The target was the HicA toxin of a toxin-antitoxin system from Alphaproteobacteria.

Target sequence: MDHRHRKVLHALFAHPVSGNINFTSVQHMLTELGADIDNRSGARIGVTLKGHTVVFHHAHKTLPVEEVLQVKKFLTDSGIDPADYPV

Starting nanobody, numbered sequentially along the chain: QVQLVESGGGLVQAGGSLRLSCAASGSISSEGVKGWYRQAPGKQRELVATISSGGGAYYADSVKGRFTISRDNAKNTVYLQMNSLKPEDTAVYYCRHLYMEDYELVKYWGQGTQVTVSS

Structure prediction before any mutation:
């Protein structure tokens, strides 16, 4: 995974939780991790990674804190640990 | 305090089978993902297989069709059935459990069990 996307991954797990993470950057990082992204109507996005599927609702350019937490849980449930992708 | 303990490793001839087990020594969350990783001498640790709390399994391409991951929730144990073993499968095999607790990532690694496949 390239260094830019490793930084996005680490930003998702940062303390305090950031409200300033760009959603398109997260989508690109997920795609590089091997996720399949299914853009649906109504700002709904289906993401499948390592056999896990979740639907995110996103209407803005940056992730609100609640959506950052949802992405963290999805990544963890998909077996992704930022420590495996050092910056 | 929880420890993951692997067992079932050993020496086997190519074409043989082994079954690895990973048991937790204490109370551990049933959420998240459990998996097997391996590290051969001079190589980076790599993913072998994972199983989610819902039972969905994922396999690395190099082991698909030969290895099967399973879990026994009552025993809090995860298994790796390894069939048609090849010398390339020789490695230390590690169990990992990864889950989210209070919005924080929690991980446990086992100590590893050696698998050696002779030609």
């Amino acid at each position: 995974m390239d260094h830019r996307h490793r930084k996005v991954l680490h930003a998702l797990f940062a303390h305090p939780v950031s409200g300033n993470i760009n959603f398109t950057s997260v989508q690109h990082m997920l795609t590089e991790l091997g996720a399949d992204i299914d853009n649906r109507s109504g700002a709904r996005i289906g993401v499948t990674l390592k056999g896990h599927t979740v639907v995110f609702h996103h209407a803005h350019k940056t992730l609100p804190v609640e959506e950052v937490l949802q992405v963290k849980k999805f990544l963890t449930d998909s077996g992704i640990d930022p420590a495996d992708y050092p910056v | 305090q929880v420890q993951l303990v692997e067992s079932g490793g050993g020496l086997v001839q190519a074409g043989g089978s082994l079954r690895l087990s990973c048991a937790a020594s204490g109370s551990i969350s049933s959420e998240g993902v459990k998996g097997w990783y391996r590290q051969a001498p001079g190589k980076q640790r790599e993913l072998v297989a994972t199983i989610s709390s819902g039972g969905g399994a994922y396999y690395a391409d190099s082991v698909k069709g030969r290895f099967t991951i399973s879990r026994d929730n009552a025993k809090n144990t995860v298994y790796l059935q390894m069939n048609s073993l090849k010398p390339e499968d020789t490695a230390v095999y590690y169990c990992r459990h990864l889950y989210m607790e209070d919005y924080e990532l929690v991980k446990y690694w086992g100590q590893g069990t050696q698998v050696t496949v002779s030609s």

All structures and binding effects described here were computed, and none was measured.

The first step, Glu104Tyr in the binder's CDR3, ranked lower than the starting design. Glutamate had hydrogen-bonded to the target's His15, whereas tyrosine only rested against it. The binder gained contacts elsewhere, which suggests that the polar link was worth more. The starting design remained the baseline.

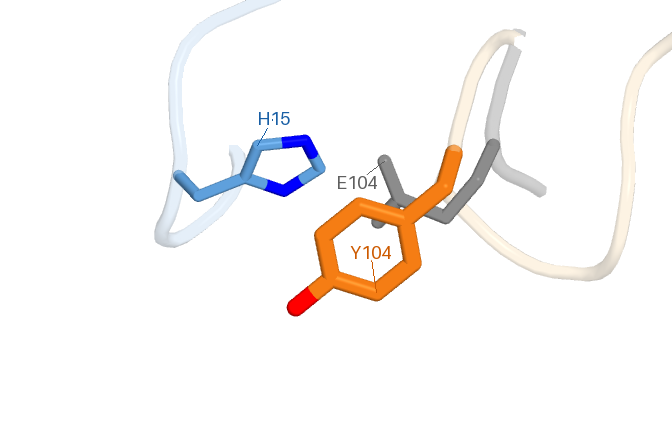
Glu104Tyr beside His15, with the old side chain in gray, the new one in orange and target residues in blue. Dashes in these pictures mark polar contacts in a single prediction; the text follows the consensus of the predictions, so the two can differ.

Leu98Phe, also in CDR3, was strongly disfavored by the calculation. Leucine had lain against the target's Thr76, Gly79 and Asp81, but with phenylalanine no reliable complex emerged. A rigid ring may be too bulky this close to the target's backbone.

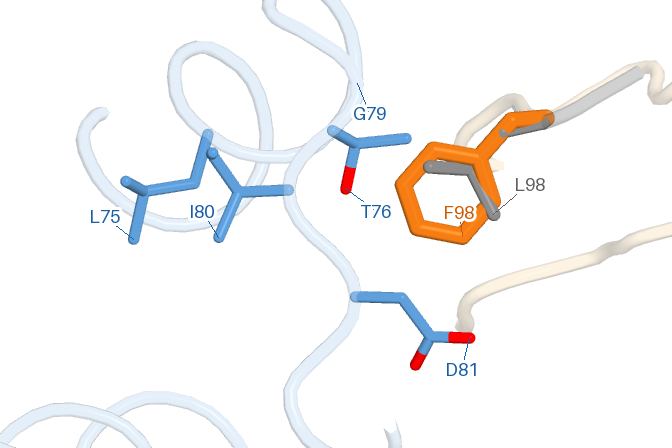
Leu98Phe with target residues Thr76, Gly79 and Asp81.

Step three combined Gly32Arg, Ser52Gln, Arg96His and Met100Ser, and it ranked much worse, with no dependable binding orientation. The binder's Arg96 had bonded to the Gly79 backbone and formed a salt bridge with Asp84, while its Met100 had covered Lys72 and Thr76. Shortening both is a plausible cause, though the four edits cannot be separated.

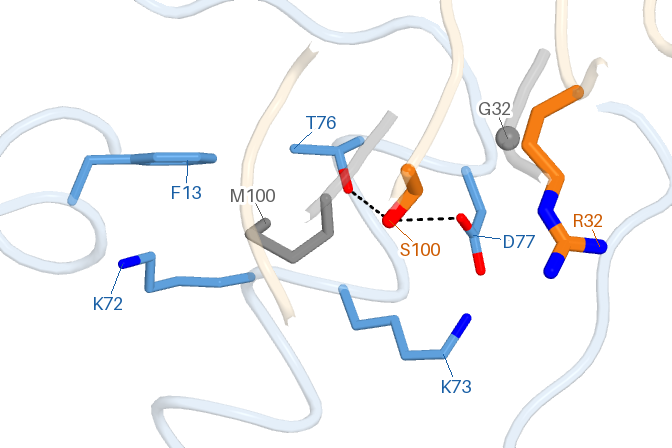
Met100Ser and Gly32Arg near the target's Lys72, Thr76 and Asp77.

Tyr58Asp, Glu104Thr and Leu105Gln together came out far behind in the prediction. The binder docked differently. Its Asp58 paired with the target's Lys50, but Thr104 lost the His15 bond, and Gln105 left Phe13 and Asp81 for Thr31 and residues 35 to 37. A polar side chain probably suits the Phe13 ring less well than leucine did.

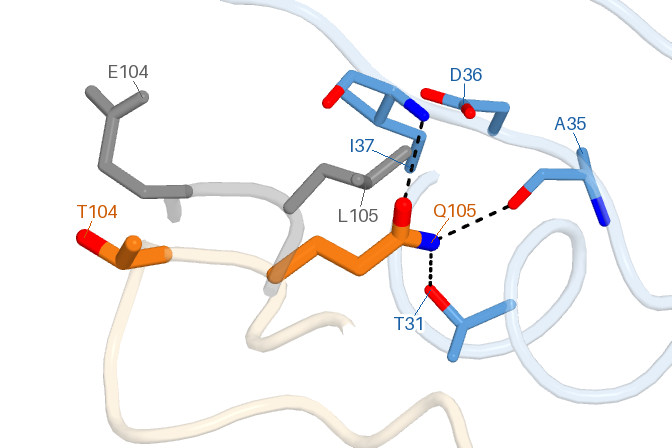
Leu105Gln and Glu104Thr with the target's Thr31, Ala35, Asp36 and Ile37, the old binder overlaid on the new pose.

Val33Ser, in CDR1, was predicted to boost binding. Valine had simply leaned on the target's Asp77. Serine kept that contact and added hydrogen bonds to the backbone of Thr76 and Gly79. Helix ends often expose carbonyl oxygens, and a small hydroxyl seems well suited to this one. The design became the baseline.

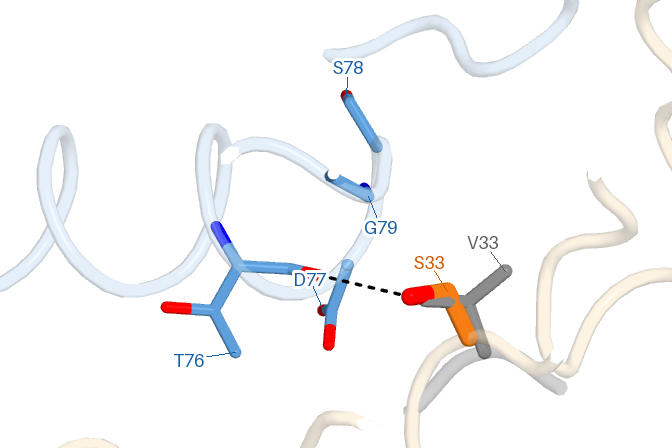
Val33Ser beside target residues Thr76 to Gly79.

The next step made Tyr58Gly, Leu98Ile, Tyr103Trp and Glu104Arg, and ranked far lower. The interface thinned at every edited site. The binder's Gly58 hardly reached Lys50, Ile98 kept only Thr76, Trp103 lost Leu69, and Arg104 found no lasting partner. The unedited Arg96 also gave up its bond to the target's Gly79.

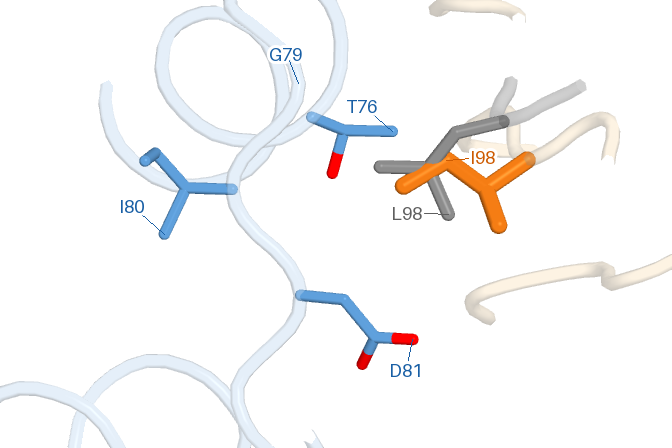
Leu98Ile with the target's Thr76, Gly79, Ile80 and Asp81.

With Gly54Asp, Asp102Gly and Leu105Met, the design came out ahead in the prediction. In CDR2, Asp54 made a new hydrogen bond to the target's His52. Flexible Met105 kept Phe13 and Asp81 and also reached Thr76, while binder position 102 stayed out of steady contact. These gains may have outweighed several contacts lost by Leu98. All three edits entered the baseline.

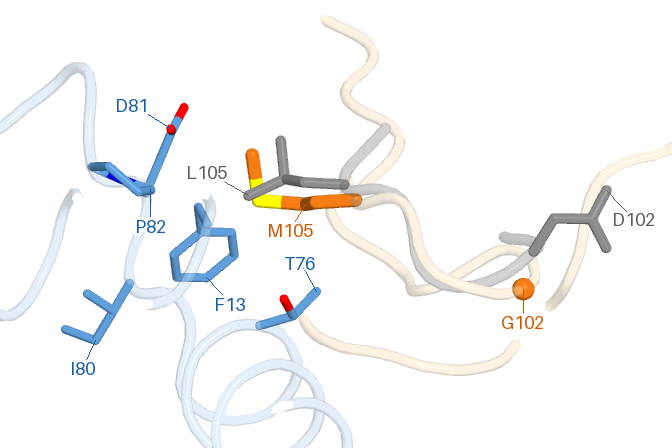
Leu105Met and Asp102Gly near the target's Phe13, Thr76 and Asp81.

The calculation heavily disfavored Ser33Arg, Arg96Gly and Glu104Asp, which together gave no trustworthy complex. The edits replaced a small hydroxyl with a long charged chain, removed the salt bridges to the target's Asp81 and Asp84, and shortened the acid that had reached His15. Any of these could have mattered.

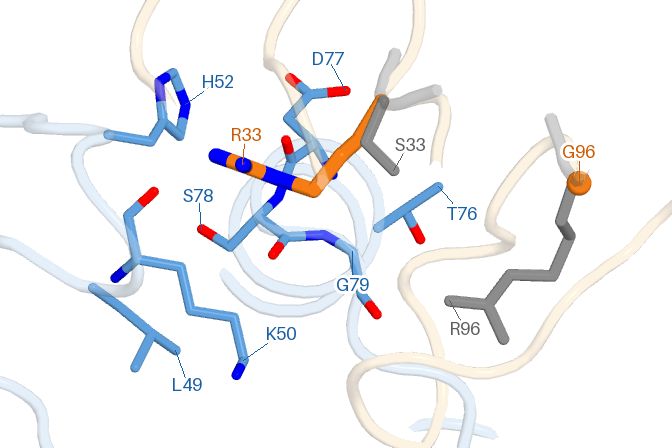
Ser33Arg and Arg96Gly near the target's Thr76, Asp77 and Gly79, with the variant overlaid on the earlier pose.

Step nine, Ser33Thr with Arg96Phe, Leu98Ala and Glu104Gly, ranked much lower. The binder's Thr33 touched Asp77 without serine's backbone bonds, Phe96 had no steady contact, and Ala98 and Gly104 only grazed the target. A new bond from the binder's Tyr37 to Asp84 was apparently little compensation.

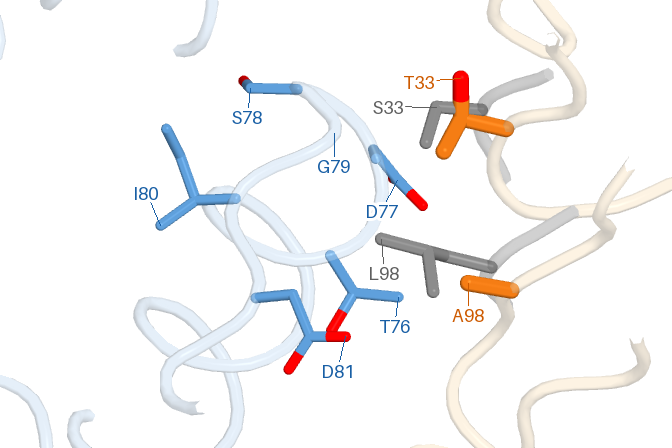
Ser33Thr and Leu98Ala beside target residues Thr76 to Asp81.

Tyr58Val, in CDR2, was predicted to diminish binding. Valine still touched the target's Lys50, but it offers less surface than an aromatic ring for lysine's long chain to lie on. That may explain the result, although contacts also shifted elsewhere, with the binder's Ser52 leaving the target's His52.

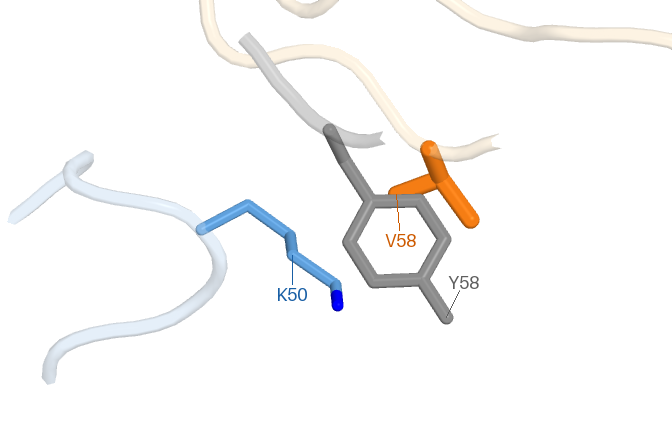
Tyr58Val next to the target's Lys50.

The combination of Ser52Asn, Gly56Met, Arg96Trp and Tyr99Phe ranked far worse. Trp96 sat against the target's Gly79 but lacked arginine's backbone bond and both salt bridges, a likely cost beside two aspartates. The binder's Asn52 drew back from His52, its Met56 settled on Gly51, and position 99 remained marginal.

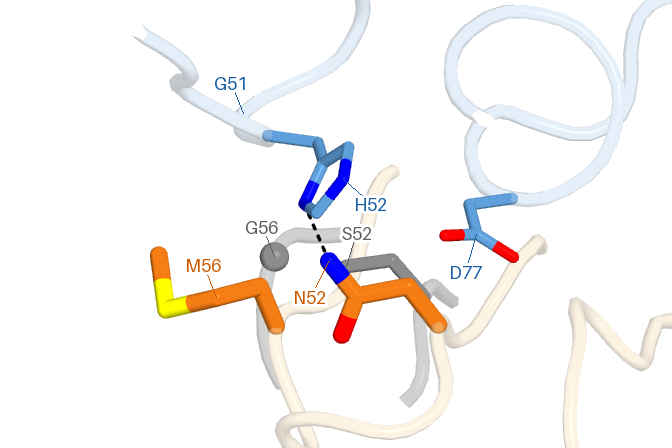
Ser52Asn and Gly56Met with the target's Gly51, His52 and Asp77.

Ser33Thr, Tyr103Gly and Met105Leu came out well behind the baseline in the prediction. This time Thr33 did bond to the target's backbone, at Thr76, Asp77 and Gly79. Gly103 kept its main-chain bond to Lys72 but lost Leu69, Leu105 lost Asp81, and the binder's Ser52 left His52. These changes do not readily explain so large a drop.

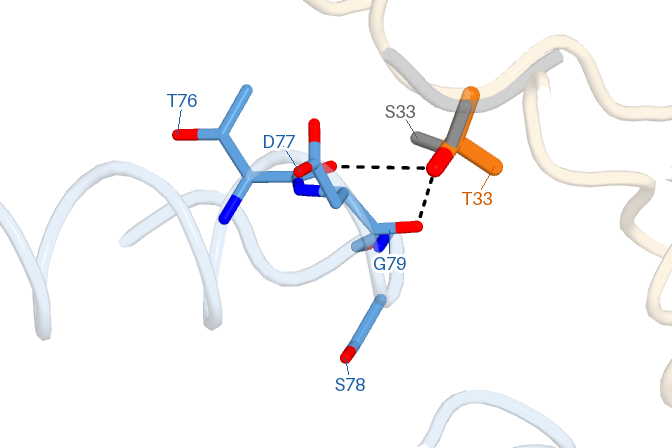
Ser33Thr beside target residues Thr76 to Gly79.

Tyr103Gly and Met105Leu appeared again, now with Glu104Thr, and the design ranked lower. The same contacts with the target's Leu69 and Asp81 disappeared, and Thr104 merely brushed His15. The decline was smaller than in the previous step, suggesting that in this background threonine cost more at binder position 33 than at 104.

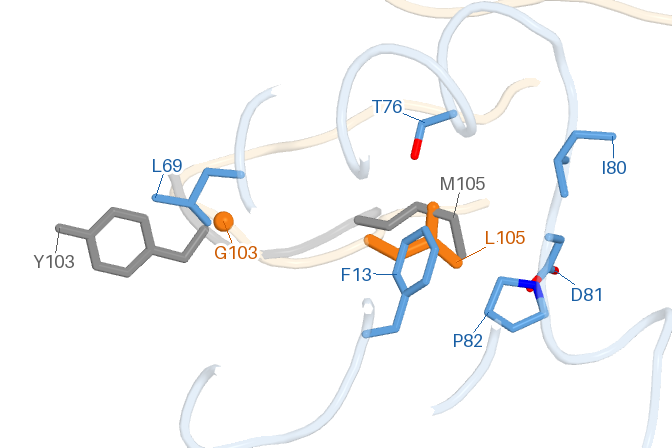
Met105Leu and Tyr103Gly near the target's Phe13, Leu69, Thr76 and Asp81.

The calculation disfavored the set Ser52Thr, Tyr58Arg, Tyr99Asp and Tyr103His. Arg58 kept the target's Lys50 and added hydrogen bonds to Tyr85 and the Gly79 backbone. His103 preserved tyrosine's contacts, and Asp99 stayed peripheral. However, Thr52 moved from His52 to Ser78, and the binder's Ser33 lost both backbone bonds and its Asp77 contact, possibly cancelling the gains.

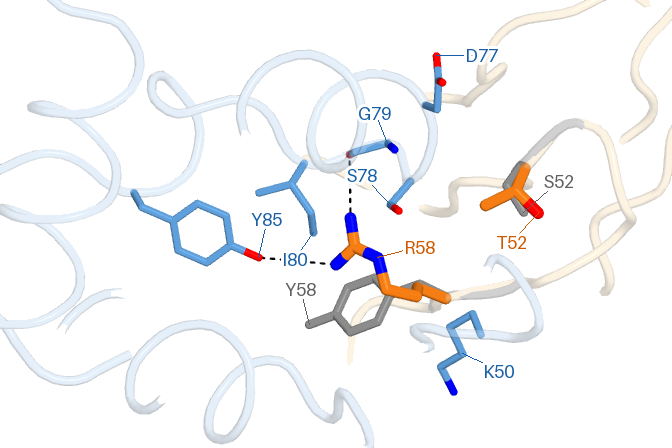
Tyr58Arg and Ser52Thr with the target's Lys50, Ser78, Gly79 and Tyr85, the old binder overlaid on the new pose.

Asp54Glu ranked worse. Aspartate had hydrogen-bonded to the target's His52, while glutamate only lay against it. Since the charge was unchanged, the extra methylene probably put the carboxylate out of position.

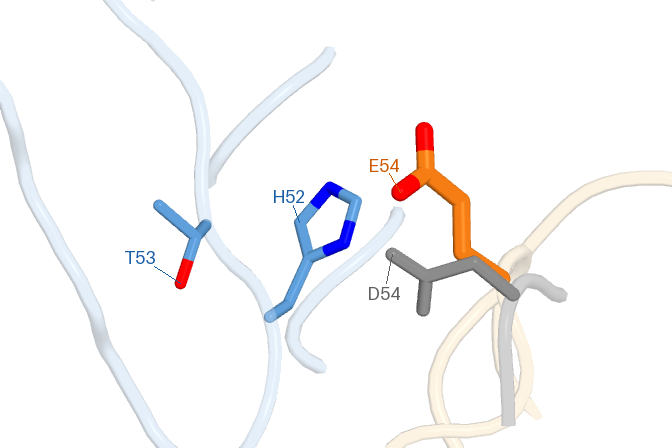
Asp54Glu beside the target's His52 and Thr53.

Ser33Asn, Gly56Ala and Lys107Arg left the ranking essentially unchanged. Asn33 traded serine's two backbone bonds for one to the target's Asp77, Ala56 touched Gly51, and Arg107 kept lysine's salt bridge with Asp81. The edits were not carried forward.

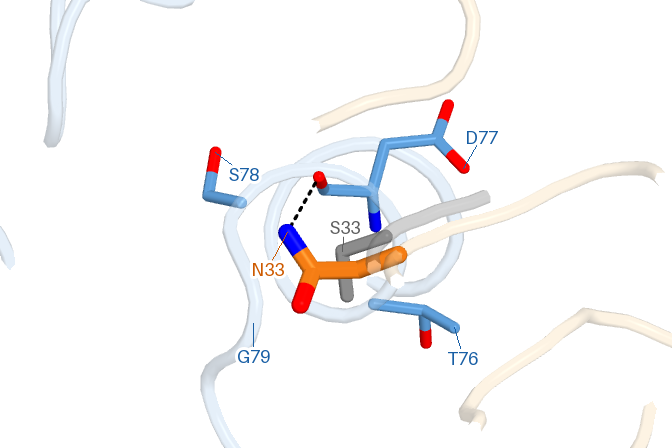
Ser33Asn beside target residues Thr76 to Gly79.

Thr50Gln, Tyr58Asp, Met100Glu and Lys107Met were predicted to diminish binding sharply, and the binder found no convincing placement. The set removed the ring on the target's Lys50, the nonpolar chain across Lys72, Lys73 and Thr76, and a positive charge at Asp81. Placing acids near those lysines did not rescue it.

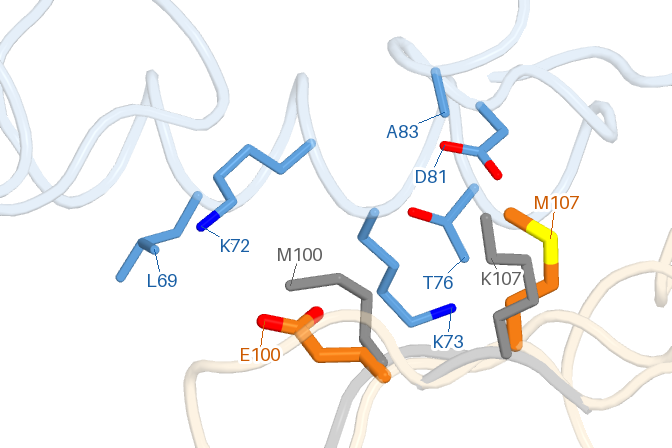
Lys107Met and Met100Glu near the target's Lys72, Lys73, Thr76 and Asp81, with the variant overlaid on the earlier pose.

The step with Ser33Pro, Thr50Lys and Tyr103Asn ranked much lower. Proline cannot donate a hydrogen bond and only rested on the target's Asp77 and Gly79. The binder's new Lys50 bonded to the Gly79 backbone while its Arg96 lost that bond, perhaps through competition. Asn103 retained tyrosine's contacts, but Met100 slipped off the target's Lys72.

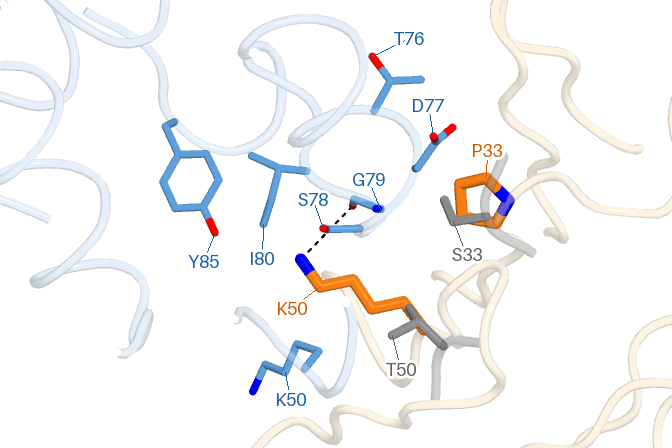
Ser33Pro and Thr50Lys near the target's Thr76, Asp77 and Gly79.

Lys34Arg, Ala57Thr, Tyr103Val and Lys107Arg were together favored by the calculation. Val103 kept both the contact with the target's Leu69 and the main-chain bond to Lys72, so a ring was not required. Arg107 maintained the Asp81 salt bridge, while Arg34 and Thr57 made little or no contact. The binder's Glu104 gained a salt bridge with Lys72, and its Arg96 and Leu98 packed against Asp81 as Met105 left it. No single edit can take the credit, and all four were kept.

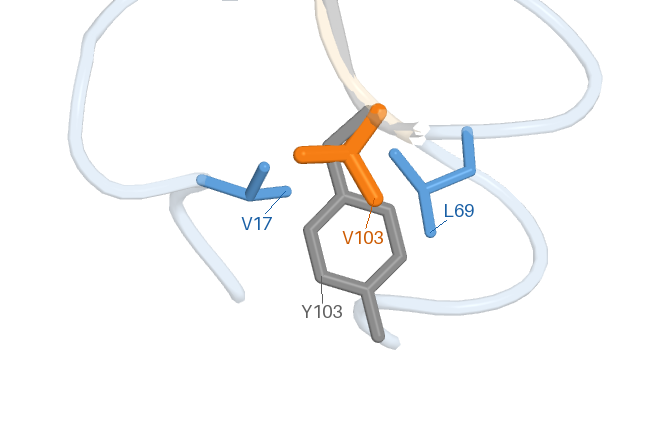
Tyr103Val with the target's Val17 and Leu69.

That design was the best overall. It ranked far higher than the start and had a confidently predicted interface. It carried Val33Ser, Lys34Arg, Gly54Asp, Ala57Thr, Asp102Gly, Tyr103Val, Leu105Met and Lys107Arg.

Final sequence: QVQLVESGGGLVQAGGSLRLSCAASGSISSEGSRGWYRQAPGKQRELVATISSDGGTYYADSVKGRFTISRDNAKNTVYLQMNSLKPEDTAVYYCRHLYMEGVEMVRYWGQGTQVTVSS

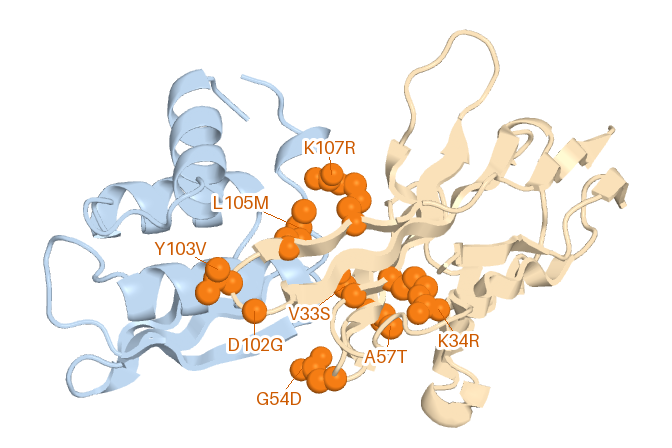
The final complex, with the target in pale blue, the binder in pale orange and side chains that differ from the start as orange spheres.

Against this target, the predictions favor a binder that grips the helix around Lys72 to Asp77 and the residues just beyond it, mostly through CDR3. They favor positive charge facing the target's Asp81 and Asp84, supplied by arginine at binder position 96 and arginine or lysine at 107. Flexible nonpolar chains suit the neighboring surface: Leu98 over Gly79 and Asp81, Met100 across Lys72, Lys73 and Thr76, and Met105 against Phe13. Position 103 bonds through its main chain, and valine was enough to reach the target's Leu69.

Around that core, the predictions favor serine at binder position 33 for the target's backbone at the helix end, aspartate at 54 for His52, glutamate at 104 for His15 and Lys72, and tyrosine at 58 for Lys50. The clearest things to avoid, each tested alone, are phenylalanine at 98, tyrosine at 104, valine at 58 and glutamate at 54. Every design that replaced Arg96 or Met100 also ranked far lower, though always alongside other edits.